The target is an SDR family NAD(P)-dependent oxidoreductase from Aeromicrobium, possibly a single domain of it.

Target sequence: MAADRIVVGSAGDDTGARTIARRLRDEGHEIVFVGGRQSPEQLAATAVAEDAVRVVVDAGSSDAQRVRDALHALGAGDITVEPAV

Starting antibody Fv, with heavy and light chains each numbered sequentially: VH: QVQLVQSGAEVKKPGSSVKVSCKASGGTFKYFAISWVRQAPGQGLEWMGGIIVIYGSTNYAQKFQGRVTITADESTSTAYMELSSLRSEDTAVYYCARQHIIFANGGFQFKNVLGIWGQGTTVTVSS VL: QSALTQPASVSASPGQSITISCTGTSSELGDSNEVSWYQQHPGKAPKLLIFDVDLQSSGVSHRFSGSKSGNTASLTISGLQAEDEADYYCSSLLSDGKVVFGTGTKVTVL

Backbone model:
Amino acid sequence: MAADRIVVGSAGDDTGARTIARRLRDEGHEIVFVGGRQSPEQLAATAVAEDAVRVVVDAGSSDAQRVRDALHALGAGDITVEPAV
Amino acid sequence: QVQLVQSGAEVKKPGSSVKVSCKASGGTFKYFAISWVRQAPGQGLEWMGGIIVIYGSTNYAQKFQGRVTITADESTSTAYMELSSLRSEDTAVYYCARQHIIFANGGFQFKNVLGIWGQGTTVTVSS
Amino acid sequence: QSALTQPASVSASPGQSITISCTGTSSELGDSNEVSWYQQHPGKAPKLLIFDVDLQSSGVSHRFSGSKSGNTASLTISGLQAEDEADYYCSSLLSDGKVVFGTGTKVTVL
């Protein structure tokens, strides 16, 4: 199973995002942890710059959609976005 | 997947300069941040400086300000570190490393994560 | 520019746990979550172990854990194994974007 390079962050505090980052790392993925208080635009720009294939956001589905919109605006709509569960 | 391959060992005289290369493969080099770290024999790691390639912007440790120049060439995916006015205490292994970045405050900023390291380049300064 | 302070050496027997301290000023450590730890075996490049205070890098065992309280960051190695014998460095990012490393700690497995 191929390892992904994943940006993990949160719009709020980073407690949940750290738990998610640790889980995804344990599954064999490479984590770019951006922490909390991140806007959708910040997450999208970081994901493009770090060559990520996925963004995982510790937030509701509406925040995930805002990240997708930001990625599309950057021409990077092929980067997948997941809300944390 | 990202690899950093450095130029070979150098033997230099005091007062000369050395330029070490760090060629990247994989990833998108224009978005790389590259740090240079040296280690004298039997000593610890010492950060010299870094560059954010897309901006060409550099930041140098105070100790090396005025003697170090870090550059990057996007066309060859290669970063360089040049250290001038060499002294015997500059004898060390010189490493390049890819440093993570984030977009914040209107631009890319360093994260303190040096995840990929070159193999090191030994520079010996002797008379 | 000063280095972060680490003990010069720490030793313990296989299976034991050790903790390596890394101390700096508030501007170097207290105010920053940009703390990382590196392992270096003789003749090898450093390897990232821990980043952002307490997150293990890809492929790093949970035997390695990090924490920070006040102006002190800590690396704990539990279940000490022979291959853990190496040098260990903490590092922090200053507000002006400069990186600082600790003085380094040699871990010896008895």
């Amino acid at each position: 199973m191929a390892a992904d390079r994943i940006v993990v962050g949160s719009a709020g505090d980073d407690t949940g995002a750290r738990t998610i980052a640790r889980r995804l790392r344990d599954e064999g993925h490479e984590i770019v942890f951006v922490g909390g208080r991140q806007s959708p635009e910040q997450l999208a720009a970081t994901a493009v710059a770090e060559d990520a294939v996925r963004v995982v956001v510790d937030a509701g589905s509406s925040d995930a959609q805002r990240v997708r919109d930001a990625l599309h605006a950057l021409g990077a709509g092929d980067i997948t976005v997941e809300p944390a569960v | 997947q990202v690899q950093l391959v450095q130029s070979g060992a150098e033997v230099k005289k005091p007062g000369s300069s050395v330029k070490v290369s760090c060629k990247a493969s994989g990833g998108t080099f224009k978005y790389f941040a590259i740090s240079w770290v040296r280690q004298a024999p039997g000593q610890g790691l010492e950060w010299m400086g870094g560059i954010i390639v897309i901006y060409g912007s550099t930041n140098y440790a105070q100790k090396f300000q005025g003697r170090v120049t870090i550059t990057a060439d996007e066309s060859t995916s290669t970063a360089y570190m040049e250290l001038s006015s060499l002294r015997s205490e500059d004898t060390a292994v010189y490493y390049c490393a890819r440093q993570h970045i984030i977009f914040a405050n209107g631009g890319f900023q360093f994260k303190n994560v040096l995840g990929i390291w070159g193999q090191g380049t030994t520079v010996t300064v002797s008379s | 520019q000063s280095a972060l302070t680490q003990p010069a050496s720490v030793s313990a027997s296989p299976g034991q746990s050790i903790t390596i301290s890394c101390t700096g000023t508030s501007s170097e450590l207290g105010d920053s979550n940009e703390v990382s730890w590196y392992q270096q075996h003789p003749g090898k490049a450093p390897k990232l172990l821990i980043f952002d205070v307490d997150l293990q890098s890809s492929g790093v065992s949970h035997r390695f854990s990090g924490s920070k309280s006040g102006n002190t960051a800590s690396l704990t190695i539990s279940g000490l194994q022979a291959e853990d014998e190496a040098d260990y460095y903490c590092s922090s990012l200053l507000s002006d974007g400069k990186v600082v490393f600790g003085t380094g700690t040699k871990v010896t497995v008895l």

All structures and outcomes here are computed predictions, untested by experiment.

Trial 1. What does heavy Tyr31Arg do in CDR-H1?

Result: The swap is predicted to be tolerated, and the baseline, the best design so far, stays as it is. Like tyrosine, arginine rests against target Val48 and Ala49. It adds a hydrogen bond to the Val48 backbone and a salt bridge to target Asp51, but these bring no clear benefit.

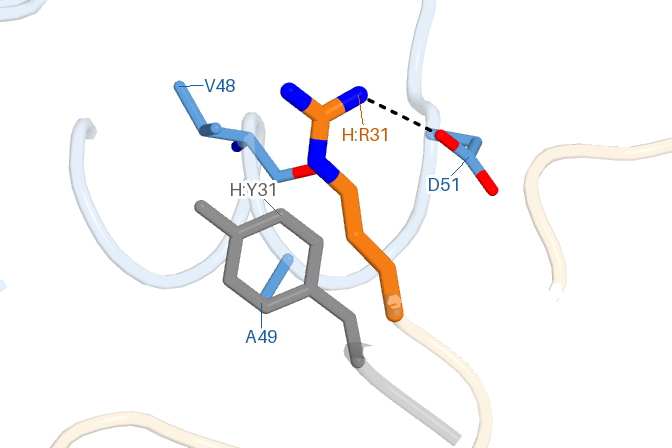
Heavy Tyr31Arg, with the old side chain in gray, the new one in orange, and target Val48, Ala49 and Asp51 in blue. Dashes in these pictures mark polar contacts in a single prediction; the text counts only contacts that most of the models share.

Trial 2. How does light Asp52Glu fare in CDR-L2?

Result: It is predicted to be advantageous and enters the baseline. Glutamate keeps the backbone hydrogen bond to target Arg18 and the packing against target Phe33, and adds a salt bridge to Arg18. Its longer reach probably explains the gain, which comes even though heavy Lys111 loses its hydrogen bond to the Phe33 backbone.

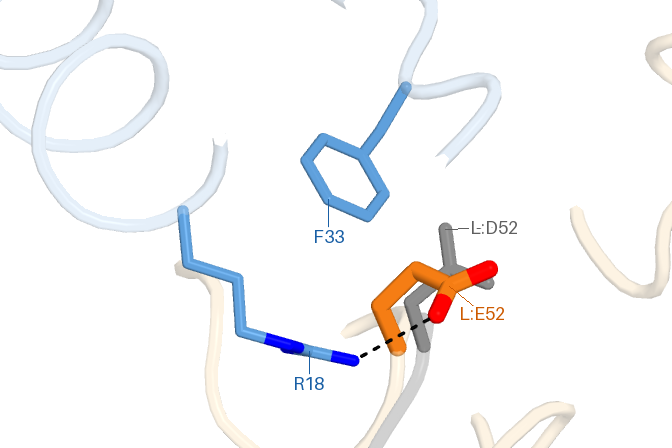
Light Asp52Glu with target Arg18 and Phe33.

Trial 3. What happens with light Leu55Arg, in the same loop?

Result: This swap is predicted to be severely damaging and is dropped. Leucine lies against target Phe33, whereas the arginine variant cannot be placed reliably on the target. A long, charged side chain probably suits this hydrophobic contact poorly.

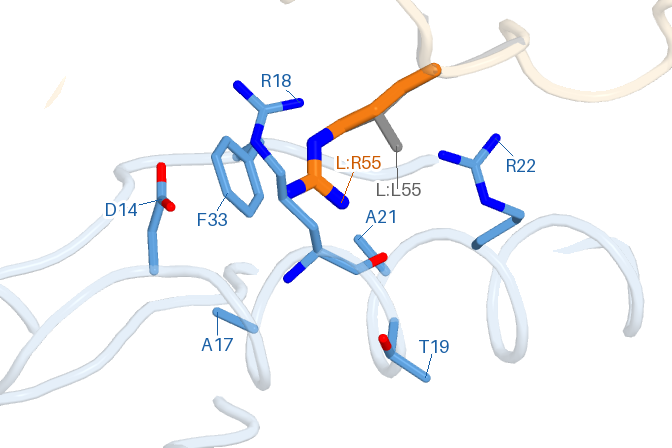
Light Leu55Arg laid onto the baseline pose, with target residues including Arg18, Arg22 and Phe33.

Trial 4. What comes of combining heavy Arg98His/Ile101His in CDR-H3 with light Gln56Met in CDR-L2?

Result: The baseline stands, as the combination is predicted to be very damaging. Heavy Arg98 forms salt bridges with target Glu50 and Asp51, while histidine only grazes the target. Heavy His101 keeps the backbone hydrogen bond to Glu50 and bonds to it further, but loses isoleucine's packing on target Ala49. Light Met56 trades a hydrogen bond to target Arg22 for packing against target Arg25. The lost salt bridges may matter, but no single swap can be blamed.

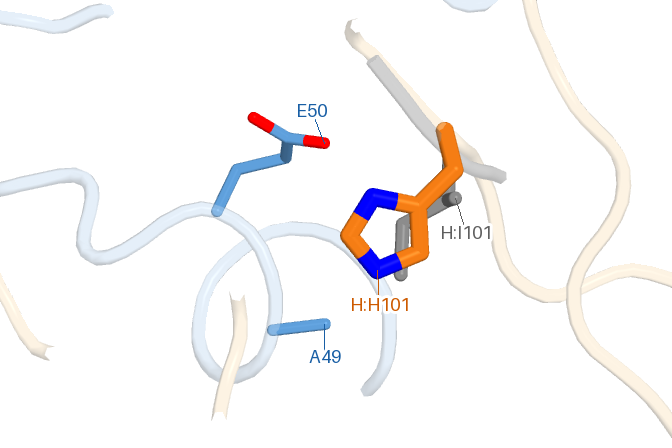
Heavy Ile101His with target Ala49 and Glu50.

Trial 5. How does the design respond to heavy Ala104His in CDR-H3?

Result: Histidine is predicted to be tolerated and is not carried forward. Alanine only brushes target Gln42, while histidine reaches it with a hydrogen bond. That bond may do little more than replace bonds to water.

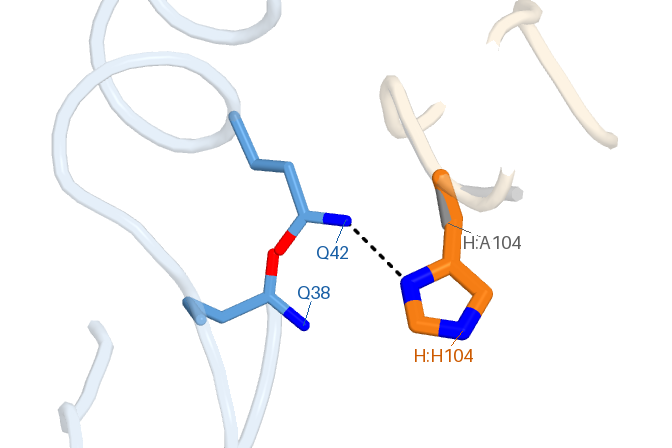
Heavy Ala104His with target Gln38 and Gln42.

Trial 6. What is the effect of light Asn33Met in CDR-L1?

Result: The swap is predicted to be neutral, so the baseline keeps asparagine. Both side chains make only glancing contact with target Arg18, which suggests that this position contributes little to the interface.

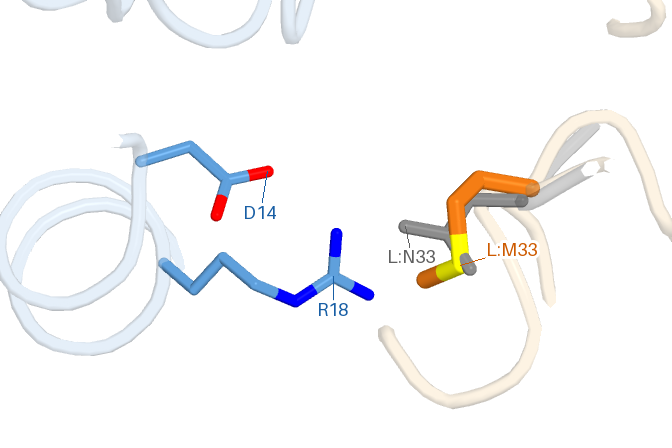
Light Asn33Met with target Asp14 and Arg18.

Trial 7. What does light Ser57Thr do in CDR-L2?

Result: It is predicted to be strongly damaging, and serine stays. Either residue makes a backbone hydrogen bond to target Arg25. Nearby, light Ser58 gains a hydrogen bond to the backbone of target Gly28, and light His62 loses its packing against target Asp26. Threonine's branch next to the backbone may disturb the loop, but the contacts do not explain so large a loss.

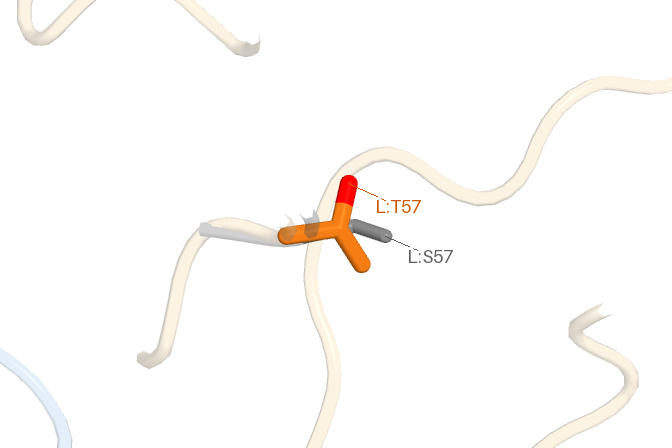
Light Ser57Thr, with no target residue close enough to be drawn.

Trial 8. How does heavy Phe103Ile in CDR-H3 fare alongside light Leu55Asp/Ser58Leu in CDR-L2?

Result: Together they are predicted to be severely damaging, and none is kept. In the baseline, heavy Phe103 lies against target Gln42 and Ala45 and makes a backbone hydrogen bond to target Thr46. Light Leu55 meets target Phe33, while light Ser58 skims the surface. The variant yields no dependable pose. Disrupted packing on both chains is a plausible cause, though the swaps cannot be separated.

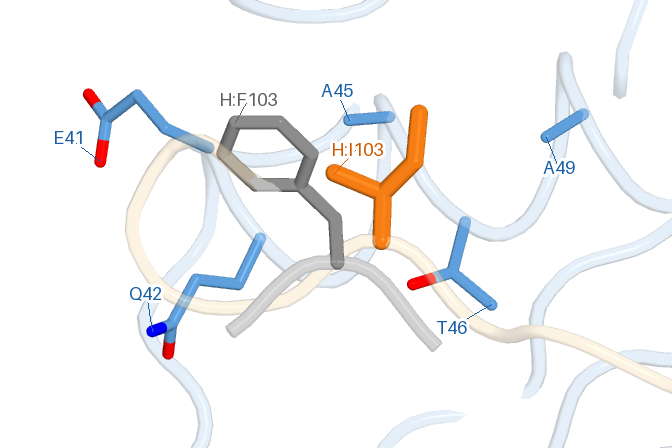
Heavy Phe103Ile laid onto the baseline pose, with target residues including Gln42, Ala45 and Thr46.

Trial 9. What happens with heavy Ala104Pro in CDR-H3?

Result: Proline is predicted to be highly damaging and is rejected. Alanine has only a faint contact with target Gln42 to lose, yet the whole pose becomes uncertain. Since the larger histidine is tolerated, the likely problem is proline's constraint on the backbone right beside heavy Phe103.

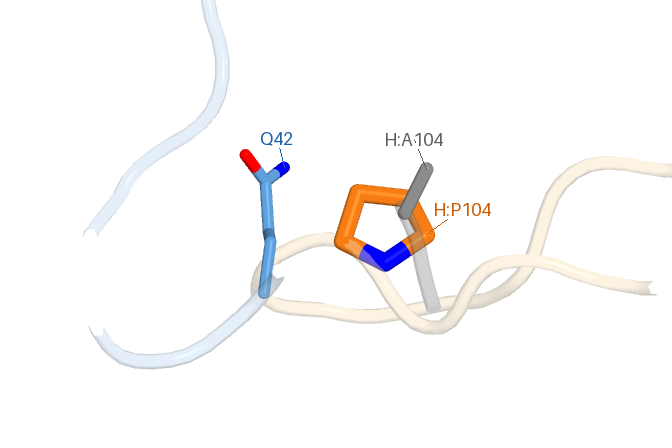
Heavy Ala104Pro with target Gln42.

Trial 10. How does light Leu55Val fare in CDR-L2?

Result: The swap is predicted to be very damaging, so leucine remains. Leucine's packing against target Phe33 gives way to a complex with no reliable arrangement. Valine is also hydrophobic, but it is shorter and branches earlier. Taken with the arginine and aspartate variants, this suggests that the site needs leucine's reach and shape as well as its nonpolar character.

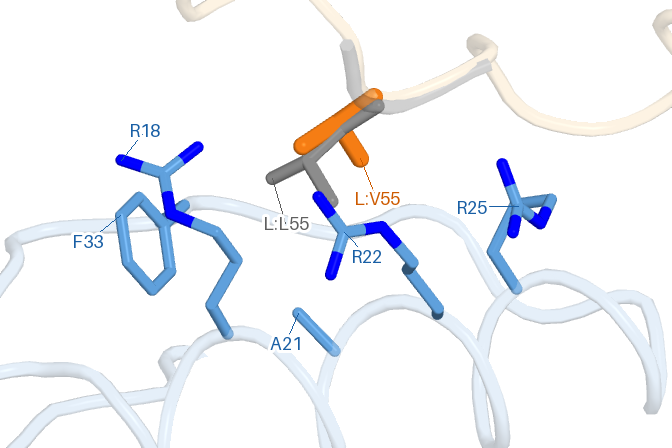
Light Leu55Val with target residues including Ala21, Arg22 and Phe33.

Trial 11. What is the effect of heavy Arg98Lys in CDR-H3?

Result: Lysine is predicted to be tolerated, leaving the baseline unchanged. It keeps the salt bridge to target Glu50 and, like arginine, sits near the positive charge of target Arg5. The salt bridge to target Asp51 and the hydrogen bond to the target Ala49 backbone disappear, as does the packing of heavy His100 against Glu50. A positive charge that reaches Glu50 may be enough here.

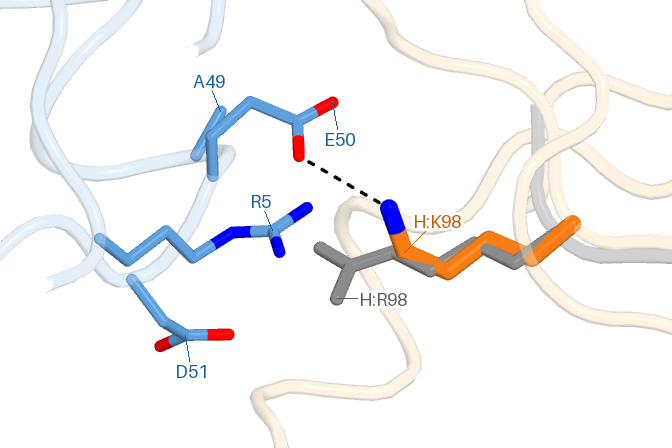
Heavy Arg98Lys with target Arg5, Ala49, Glu50 and Asp51.

Trial 12. What does light Gln56Leu do in CDR-L2?

Result: Predicted to be advantageous, the swap joins the baseline. Glutamine's hydrogen bond to target Arg22 is replaced by packing against target Arg25, whose long carbon stem probably suits leucine. The gain comes despite other losses: light Asp54's backbone hydrogen bond to Arg22, light His62's packing on target Asp26, and heavy His100's packing on target Glu50. Methionine makes a similar contact in trial 4, where the accompanying swaps obscure its own effect.

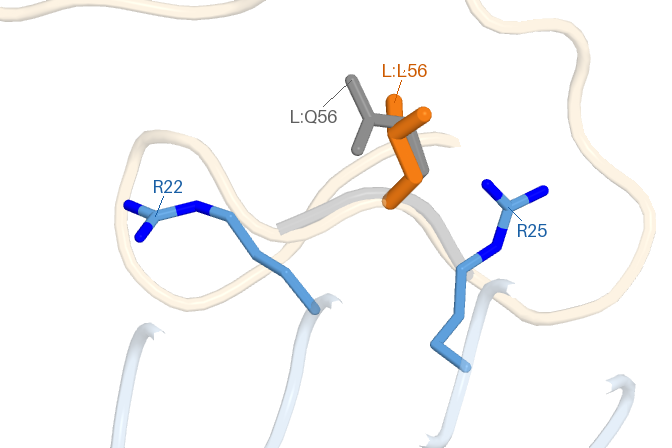
Light Gln56Leu with target Arg22 and Arg25.

Trial 13. What comes of heavy Ala104Leu/Gly107Arg/Phe110Pro in CDR-H3?

Result: The set is predicted to be advantageous, and the baseline takes all three. Heavy Leu104 only brushes target Gln38 and Gln42, much as alanine brushes Gln42. Heavy positions 107 and 110 have no lasting target contact before or after. Meanwhile, heavy Tyr31 loses its packing on target Val48, and heavy Arg98 its bonds to target Ala49 and Asp51. The contacts do not explain the gain. A change in loop shape or stiffness is possible, but no individual swap can be credited.

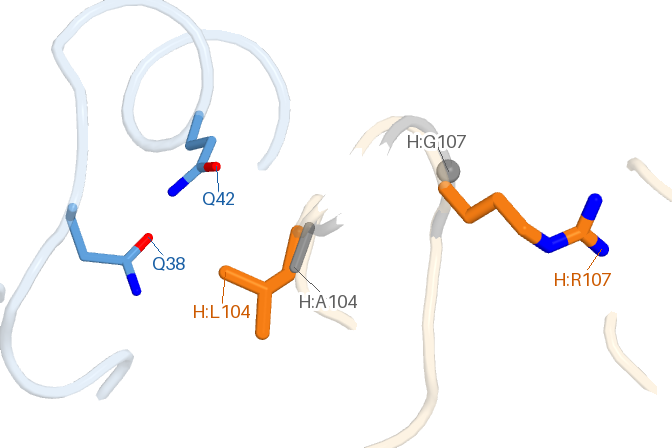
Heavy Ala104Leu/Gly107Arg with target Gln38 and Gln42.

Trial 14. How does the design respond to light Ser57Asp in CDR-L2?

Result: Aspartate is predicted to be tolerated but is not adopted. The hydrogen bond to target Arg25 persists, as it uses the binder's backbone. Aspartate and serine both lack threonine's early branch, so shape may matter more than charge at this position.

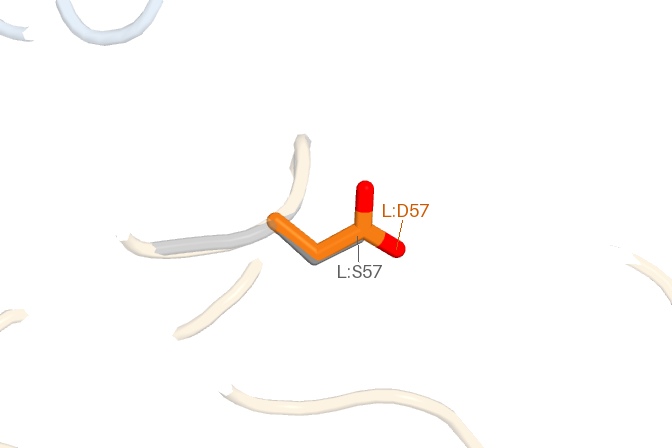
Light Ser57Asp, with no target residue near enough to appear.

Trial 15. What happens when heavy Phe103Leu/Phe108Leu in CDR-H3 is paired with light Ser58Pro in CDR-L2?

Result: This combination is predicted to be severely damaging and is discarded. In the baseline, heavy Phe103 rests on target Gln42 and Ala45, heavy Phe108 rests on target Ala45 and Ala49, and light Ser58 hardly meets the target. The variant has no trustworthy placement. Leucines may cover this helix less well than flat rings, or proline may distort the light loop; the trial cannot tell these apart.

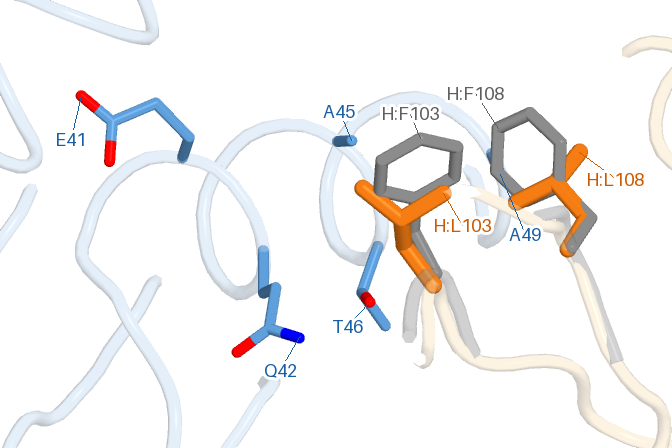
Heavy Phe103Leu/Phe108Leu with target residues including Gln42, Ala45 and Ala49.

The best design overall carries light Asp52Glu/Gln56Leu and heavy Ala104Leu/Gly107Arg/Phe110Pro. It is predicted to be far better than the start, with a confidently modelled interface.

Final sequence: VH: QVQLVQSGAEVKKPGSSVKVSCKASGGTFKYFAISWVRQAPGQGLEWMGGIIVIYGSTNYAQKFQGRVTITADESTSTAYMELSSLRSEDTAVYYCARQHIIFLNGRFQPKNVLGIWGQGTTVTVSS VL: QSALTQPASVSASPGQSITISCTGTSSELGDSNEVSWYQQHPGKAPKLLIFEVDLLSSGVSHRFSGSKSGNTASLTISGLQAEDEADYYCSSLLSDGKVVFGTGTKVTVL

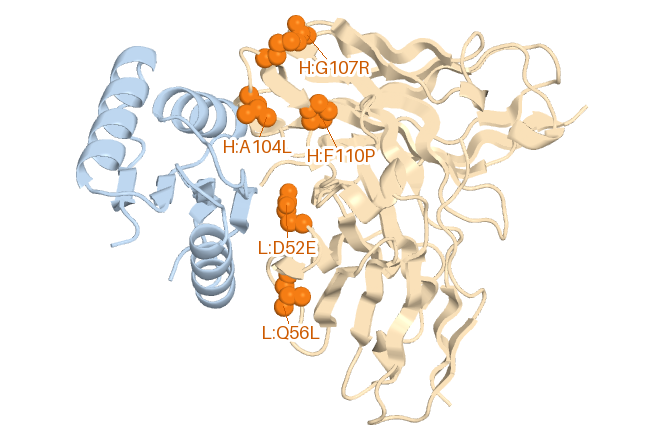
The final complex, with the target in pale blue, the binder in pale orange, and side chains that differ from the start as orange spheres.

On the light chain, the predictions favor acidic and hydrophobic side chains facing the target's arginine-rich helix and Phe33. Light Glu52 pairs with target Arg18, and light Asp54 with target Arg18 and Arg22. Leucine is preferred at light 55, against target Phe33 and Arg22, and at light 56, against target Arg25. The backbones of light Ser57 and Val60 also hold Arg25.

On the heavy chain, they favor a positive residue at 98 for target Glu50. They also support keeping Ile101, Phe103 and Phe108 along the helix from target Gln42 to Glu50, although these are changed only in combinations. Heavy Thr28, His100 and Ile102 contact the target too, but are never varied.

The swaps to avoid are a charged or shorter side chain at light 55, threonine at light 57 and proline at heavy 104. Extra polar contacts from heavy 31 or 104 bring no clear predicted gain.